# Binding the sheet face of ribosomal protein bS6 with a nanobody

This site on the bacterial small ribosomal subunit protein bS6 poses a mixed chemical problem. Its strands expose aliphatic and aromatic side chains among acidic and basic ones, so a binder must cover greasy surface while accommodating the charges around it. All structures and binding effects described here are computed predictions, not measurements.

Target sequence: MPLYEHVMIARQDLSNTQAEGLIEHFGTVLSDNGGKLVDHEYWGVKTMAYKINKNRKGHYAFLRSDAPAPAVHEMERLMRLHDDVMRVLTIKVDEHAELPSVQMQKREERGDRRERR

Starting nanobody: QVQLVESGGGLVQAGGSLRLSCAASGSAFITYYSGWYRQAPGKERELVAAIRIFPRTKYADSVKGRFTISRDNAKNTVYLQMNSLKPEDTAVYYCNFRIFVLSDDDLSLESYWGKGTPVTVSS

Modelled complex:
Amino acid sequence: MPLYEHVMIARQDLSNTQAEGLIEHFGTVLSDNGGKLVDHEYWGVKTMAYKINKNRKGHYAFLRSDAPAPAVHEMERLMRLHDDVMRVLTIKVDEHAELPSVQMQKREERGDRRERR
Amino acid sequence: QVQLVESGGGLVQAGGSLRLSCAASGSAFITYYSGWYRQAPGKERELVAAIRIFPRTKYADSVKGRFTISRDNAKNTVYLQMNSLKPEDTAVYYCNFRIFVLSDDDLSLESYWGKGTPVTVSS
């Protein structure tokens, strides 16, 4: 089956748990439609280059799928309709590169940081 | 708007080394892919080395073991260390960045090319 990579941006006022729950939800959409969410990375809350509906930040998630095109189209359709999802991008790829991405390194460093002390 | 500035090319003797740099200007973007390509006169542009948002790299067979691609994400800069240079490496070298670009109505993956930096390897 074809391989895809996806970036999803969710509204900033979600908790991290709610944002990660969106990833699980759309993974289920893929499996219900004959595809598979192969793996994912939750990149955390990031400042966006552009405000979207009063949001200056968003929850960035990276998803990798092994799915027929109709399953991906249905997932994207539902993402665009979802009140919590602001943006989605799908890239068709020839292979899934090894994880973790460099974005997970920055996320781990941010979690360990002590800014005032 | 993203602009790419290559540097580090020039004339070098066979067996020598050069280090190319390509800096992407701008802020608040996430780079998905960076690569170095080359084009000799009368030939098609070919991939030399690539590095993606993931740490794994890719090289053309003709440069494996001699060239190393690396990245400084804080500076949005990609490097190509070229060792044991041969006359066959003579070409114009171009950098390519593919960047997630967010606008008010879309998120897209956009491709940007540098203007090229000439490398000449003499015998």

Numbering is sequential along each chain and follows no antibody scheme. Substitutions are always in the binder, and each variant is compared with the baseline, the best design up to that point.

## 1. Position 108

Changing S to T at position 108 in CDR3 makes no appreciable predicted difference. Both side chains only graze target L89, so the added methyl group seems to have little to cover. S108 stays.

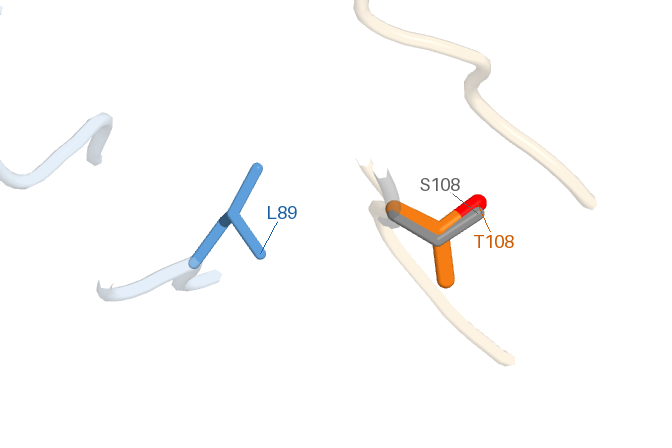
S to T at position 108 beside target L89, with the old side chain gray, the new one orange and target residues blue. These views use one predicted model apiece and draw its polar contacts as dashes; the discussion ignores those that don't recur across predictions.

## 2. Positions 102 and 105

Pairing L to F at position 102 with D to L at position 105, both in CDR3, gives a predicted loss. Binder L102 rests against target I9, M48, I52 and R87. The ring trades I9 and I52 for Y50, and binder S103 loses its backbone hydrogen bond to target R87. Position 105 skims R87 either way. Crowding by the ring is plausible, but the two effects cannot be separated, and neither substitution is kept.

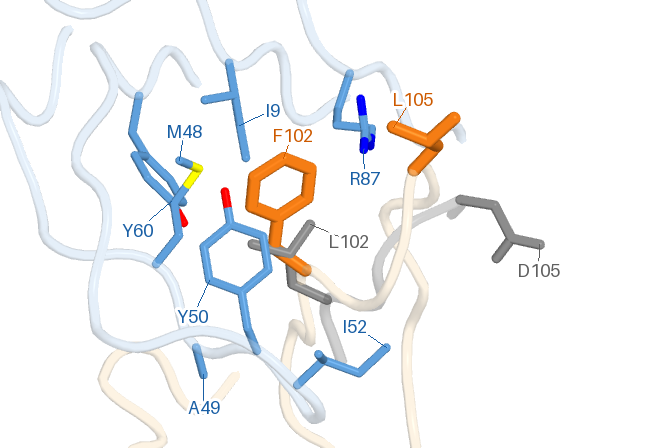
L to F at position 102 and D to L at position 105, with target I9, M48, Y50, I52 and R87.

## 3. Position 32

M in place of Y at position 32 in CDR1 brings a predicted loss. The tyrosine hydrogen-bonds to target E5 and lies against I91. Methionine offers neither a ring nor a hydroxyl, but its pose is too uncertain to show which matters. Y32 remains.

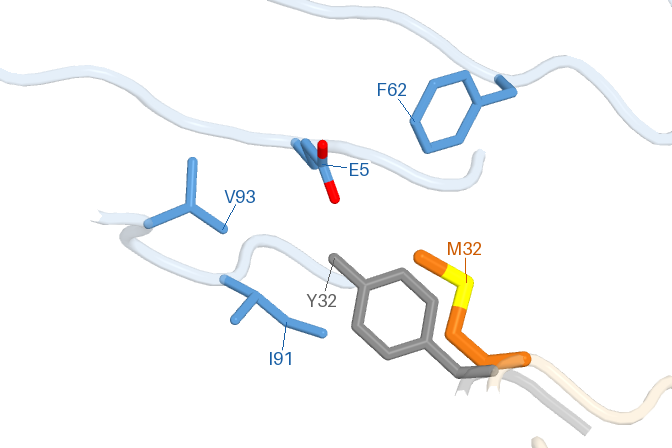
Y to M at position 32, near target E5, F62, I91 and V93.

## 4. Position 105

With D to E at position 105, predicted binding is about level. The longer acid still only brushes target R87, with no salt bridge despite the complementary charge. The baseline keeps D105.

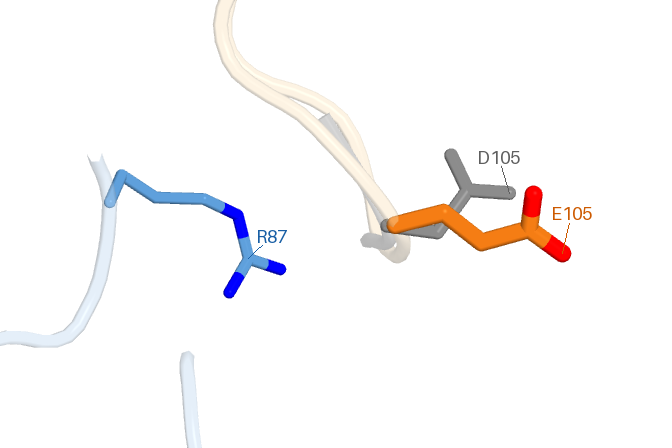
D to E at position 105, beside target R87.

## 5. Position 107

Trimming L to A at position 107 in CDR3 produces a predicted loss. Leucine covers target V7, I9, R87 and L89, a largely nonpolar strand patch that a methyl group probably cannot span. The variant cannot be placed reliably, and L107 stays.

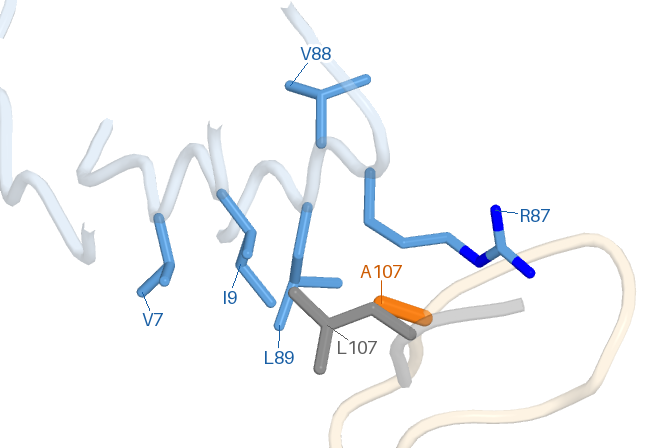
L to A at position 107, with target V7, I9, R87, V88 and L89.

## 6. Position 102

A predicted gain follows from L to V at position 102. Of leucine's target partners, I9, M48, I52 and R87, valine retains only M48. Elsewhere, binder A28 picks up target T47, while binder L109 leaves target I91. Reduced packing does not itself explain a gain, though a compact side chain may let the loop settle more easily. This variant becomes the baseline.

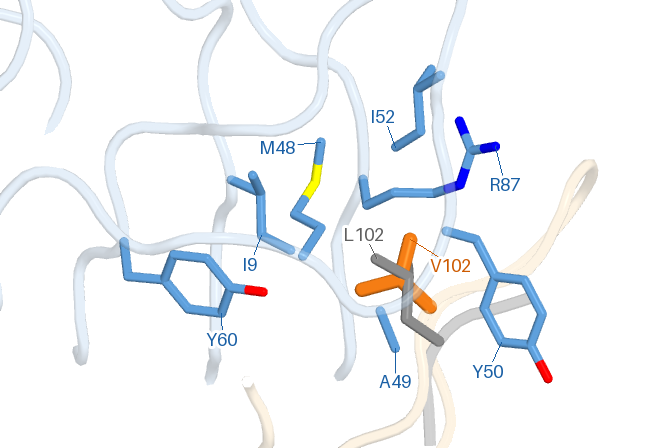
L to V at position 102, among target I9, M48, I52 and R87.

## 7. Position 30

Shortening I to V at position 30 in CDR1 results in a predicted loss. Isoleucine reaches target W43, K46, Y60 and Q103, whereas valine reaches only K46 and Y60. The extra carbon appears to extend useful packing to the tryptophan, so I30 is retained.

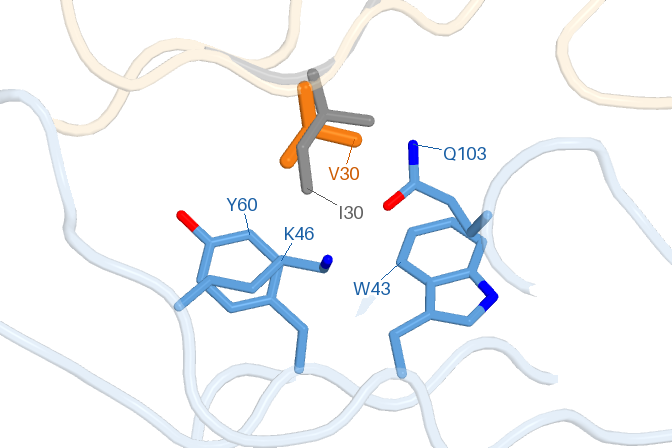
I to V at position 30, with target W43, K46, Y60 and Q103.

## 8. Position 107

For L to K at position 107, the predicted loss is large. Leucine now covers target V7, I9, R87, V88 and L89. Lysine yields no dependable pose, but would presumably put a positive charge on greasy surface beside an arginine. Together with the alanine result, this suggests a need for nonpolar bulk. L107 stays.

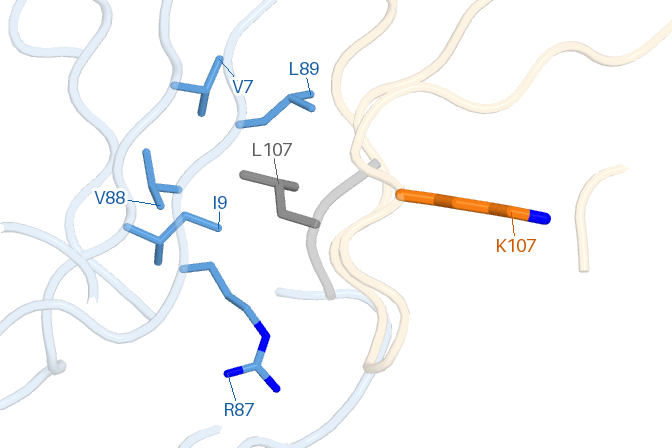
L to K at position 107, laid onto the earlier design's pose, with target V7, I9, R87, V88 and L89.

## 9. Position 32

Y to H at position 32 leaves the prediction essentially unchanged. Tyrosine's hydrogen bond to target E5 and packing on I91 give way to no persistent contact, and binder F54 also leaves E5. The contacts do not explain this tolerance. Since methionine fares worse, a ring may matter more than the hydrogen bond. The baseline keeps Y32.

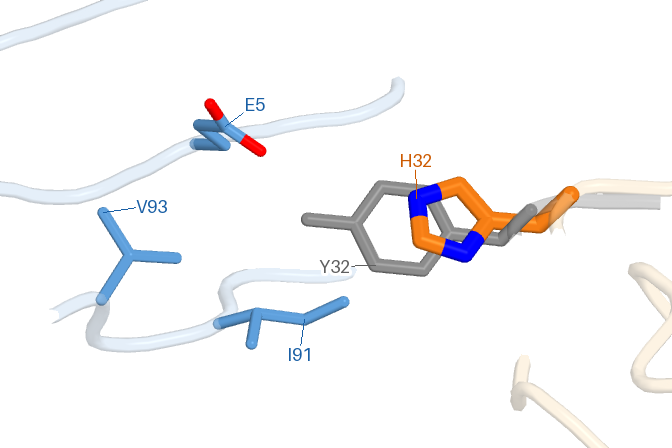
Y to H at position 32, near target E5, I91 and V93.

## 10. Position 104

Lengthening D to E at position 104 in CDR3 delivers a predicted gain. The backbone hydrogen bond to target R87 persists, and glutamate adds packing on target Y50, a contact aspartate makes in the starting design but lacks in this baseline. The extra methylene probably helps it reach the ring. E104 joins the baseline.

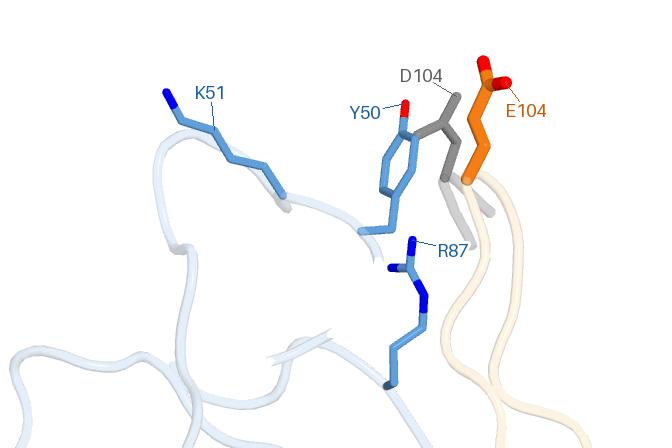
D to E at position 104, with target Y50, K51 and R87.

## 11. Position 53

Substituting I to V at position 53 in CDR2 leads to a predicted loss. Isoleucine contacts target W43, S101 and Q103, and its backbone hydrogen-bonds to that of target V102. Valine keeps only W43, the binder shifts, and its F54 leaves target E5. The longer side chain may hold the backbones in register. I53 remains.

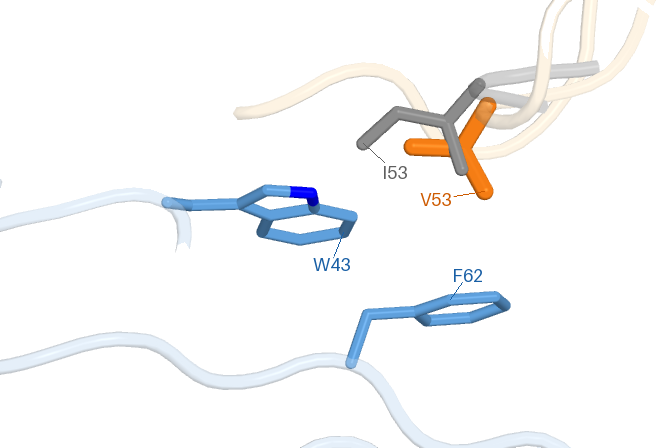
I to V at position 53, with the old binder laid onto the new pose, beside target W43 and F62.

## 12. Positions 54 and 100

F to L at position 54 in CDR2, together with F to I at position 100 in CDR3, comes out as a predicted loss. Position 54 goes from touching target E5, F62, A97, L99 and S101 to F62 alone. Position 100 goes from target V7, W43, L89 and I91 to just L89.

Binder R52 switches its salt bridge from target E95 to E5, and binder I53 loses its backbone bond. New packing of binder I53 on target F62 and binder V102 on target Y50 evidently does not compensate. Broad rings seem to suit these surfaces, though neither is tested alone. Both phenylalanines stay.

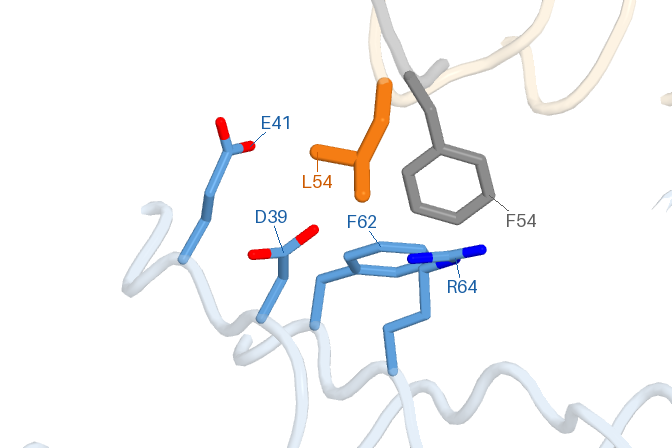
F to L at position 54, with the old binder laid onto the new pose, near target D39, E41, F62 and R64.

## 13. Position 102

Enlarging V to F at position 102 causes a large predicted loss. Valine sits against target M48 and I52, while the ring spreads over I9, M48, A49 and Y50. Meanwhile, binder R52 loses its salt bridge to target E95, and binder L107 leaves target V88. Valine outperforms both leucine and phenylalanine, suggesting that bulk here disturbs the wider fit. The baseline retains valine.

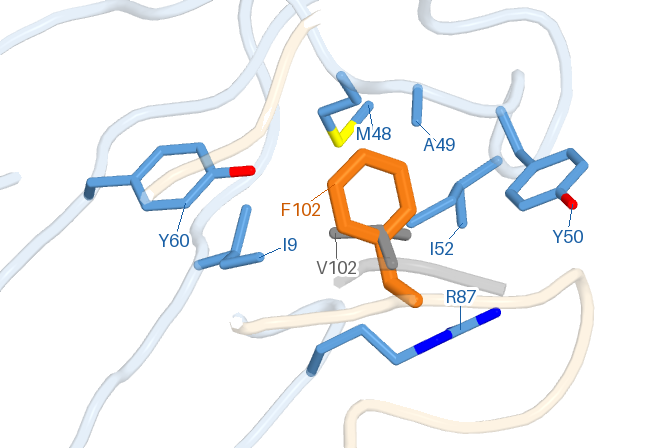
V to F at position 102, among target I9, M48, A49, Y50 and I52.

## 14. Positions 55 and 103

Combining P to G at position 55 in CDR2 with S to T at position 103 in CDR3 gives a large predicted loss. Glycine gives up proline's contact with target P100, while threonine preserves the backbone bond to target R87.

The binder moves: its R52 swaps target E95 for E5, and its I53 loses target Q103 and the backbone bond to target V102. Binder F54 and F100 pick up target E41 and F62, respectively. Glycine may loosen CDR2, but threonine could also contribute. Neither is carried forward.

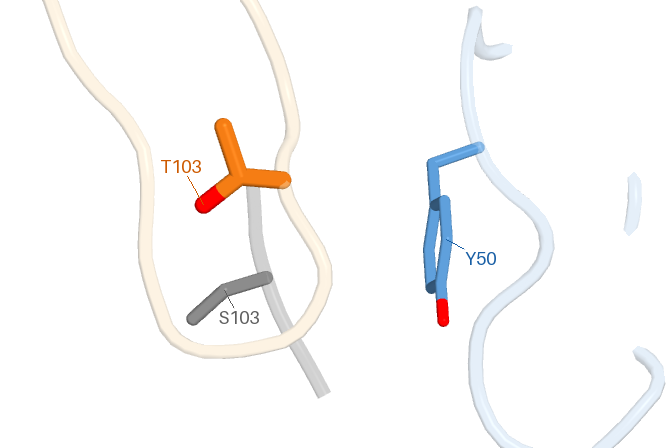
S to T at position 103, near target Y50.

## 15. Positions 32 and 105

Y to G at position 32 plus D to S at position 105 registers a large predicted loss. Glycine forfeits the hydrogen bond to target E5, while serine, like aspartate, hardly meets target R87. The pose changes, separating binder I30, R52 and F54 from target W43, E95 and E5, respectively. Losing the ring is the likelier cause, though it is not isolated. The baseline stands.

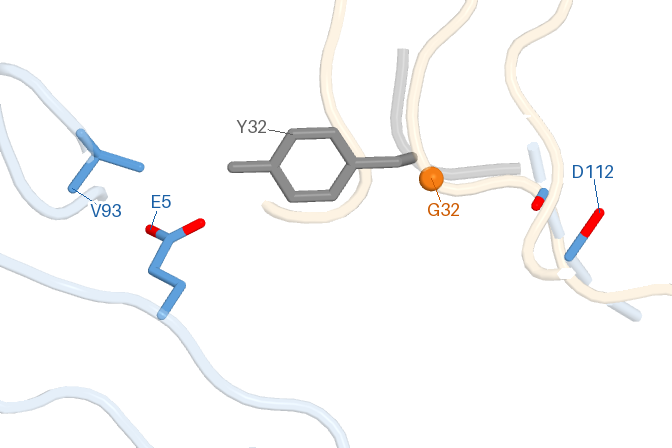
Y to G at position 32, with target E5, V93 and D112.

## 16. Positions 56 and 58

R to D at position 56 and K to N at position 58, both in CDR2, together yield a predicted gain. Arginine only grazes target E98, and aspartate lies near the like charge of target E95. Position 58 has no lasting contact before or after. These contacts do not account for the gain, and neither substitution can be credited alone. Both enter the baseline.

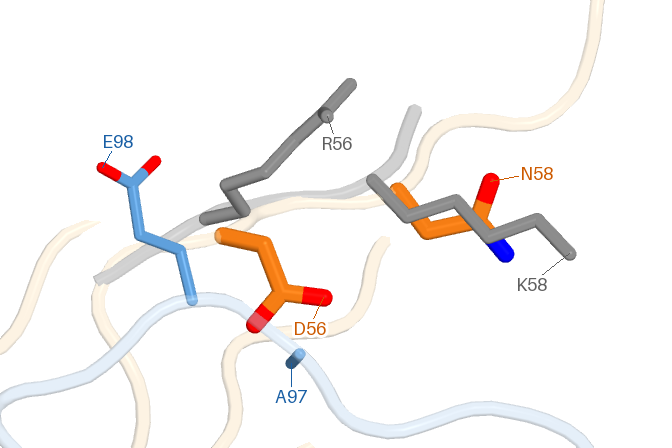
R to D at position 56 and K to N at position 58, with target A97 and E98.

## 17. Position 28

A to G at position 28 in CDR1 is about neutral in prediction. Alanine's packing on target T47, M48 and A49 is replaced by a backbone hydrogen bond to A49, and binder Y32 stops packing on target E5. The changes may offset each other. A28 stays.

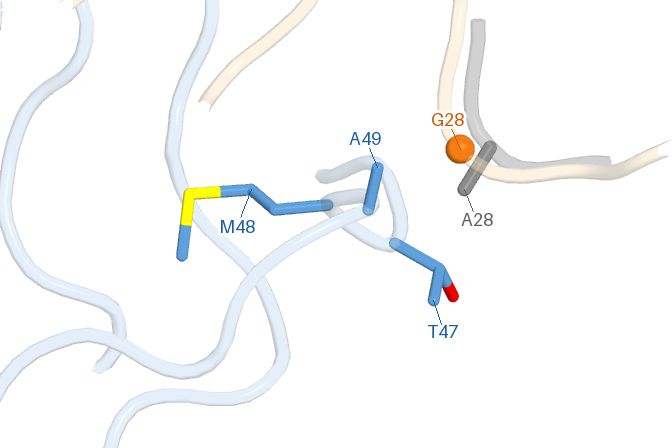
A to G at position 28, beside target T47, M48 and A49.

## The resulting design

The best design is variant 16, carrying R to D at position 56, K to N at 58, L to V at 102 and D to E at 104. It shows a large predicted gain over the start, with a confidently modelled interface.

Final sequence: QVQLVESGGGLVQAGGSLRLSCAASGSAFITYYSGWYRQAPGKERELVAAIRIFPDTNYADSVKGRFTISRDNAKNTVYLQMNSLKPEDTAVYYCNFRIFVVSEDDLSLESYWGKGTPVTVSS

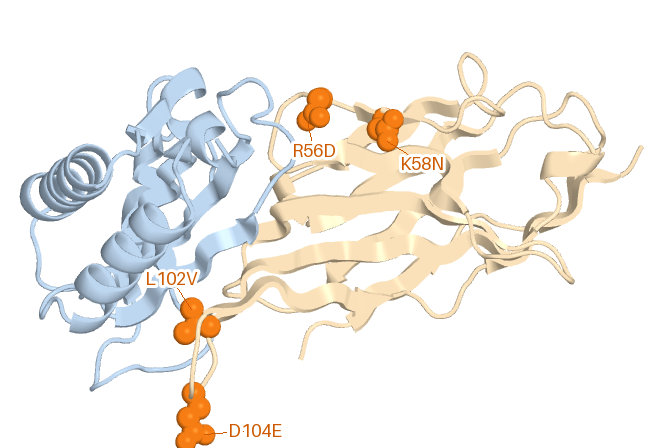
The final complex, with the target pale blue, the binder pale orange and side chains that differ from the start as orange spheres.

## What this target asks of a binder

The predictions favor a hydrophobic core with carefully sized side chains. Binder L107 covers the target strands around V7, I9 and L89, while binder I30 and I53 reach target W43. Phenylalanines at binder positions 54 and 100 are favored as a pair, and position 32 appears to prefer a ring. Binder position 102 does best with compact valine against target M48 and I52, and position 104 with glutamate against target Y50.

The favored pose also retains the salt bridge from binder R52 to target E95, the backbone bond from binder I53 to target V102, and backbone bonds from binder S103, E104 and D106 to target R87. Binder D56 and N58 are favored together, for unclear reasons, while positions 28, 105 and 108 tolerate conservative changes.

The predictions argue against a ring at binder position 102, lysine or alanine at 107, shortening either isoleucine, and methionine at 32. Glycine at 32 or 55 is also suspect, although each appears only in a double substitution.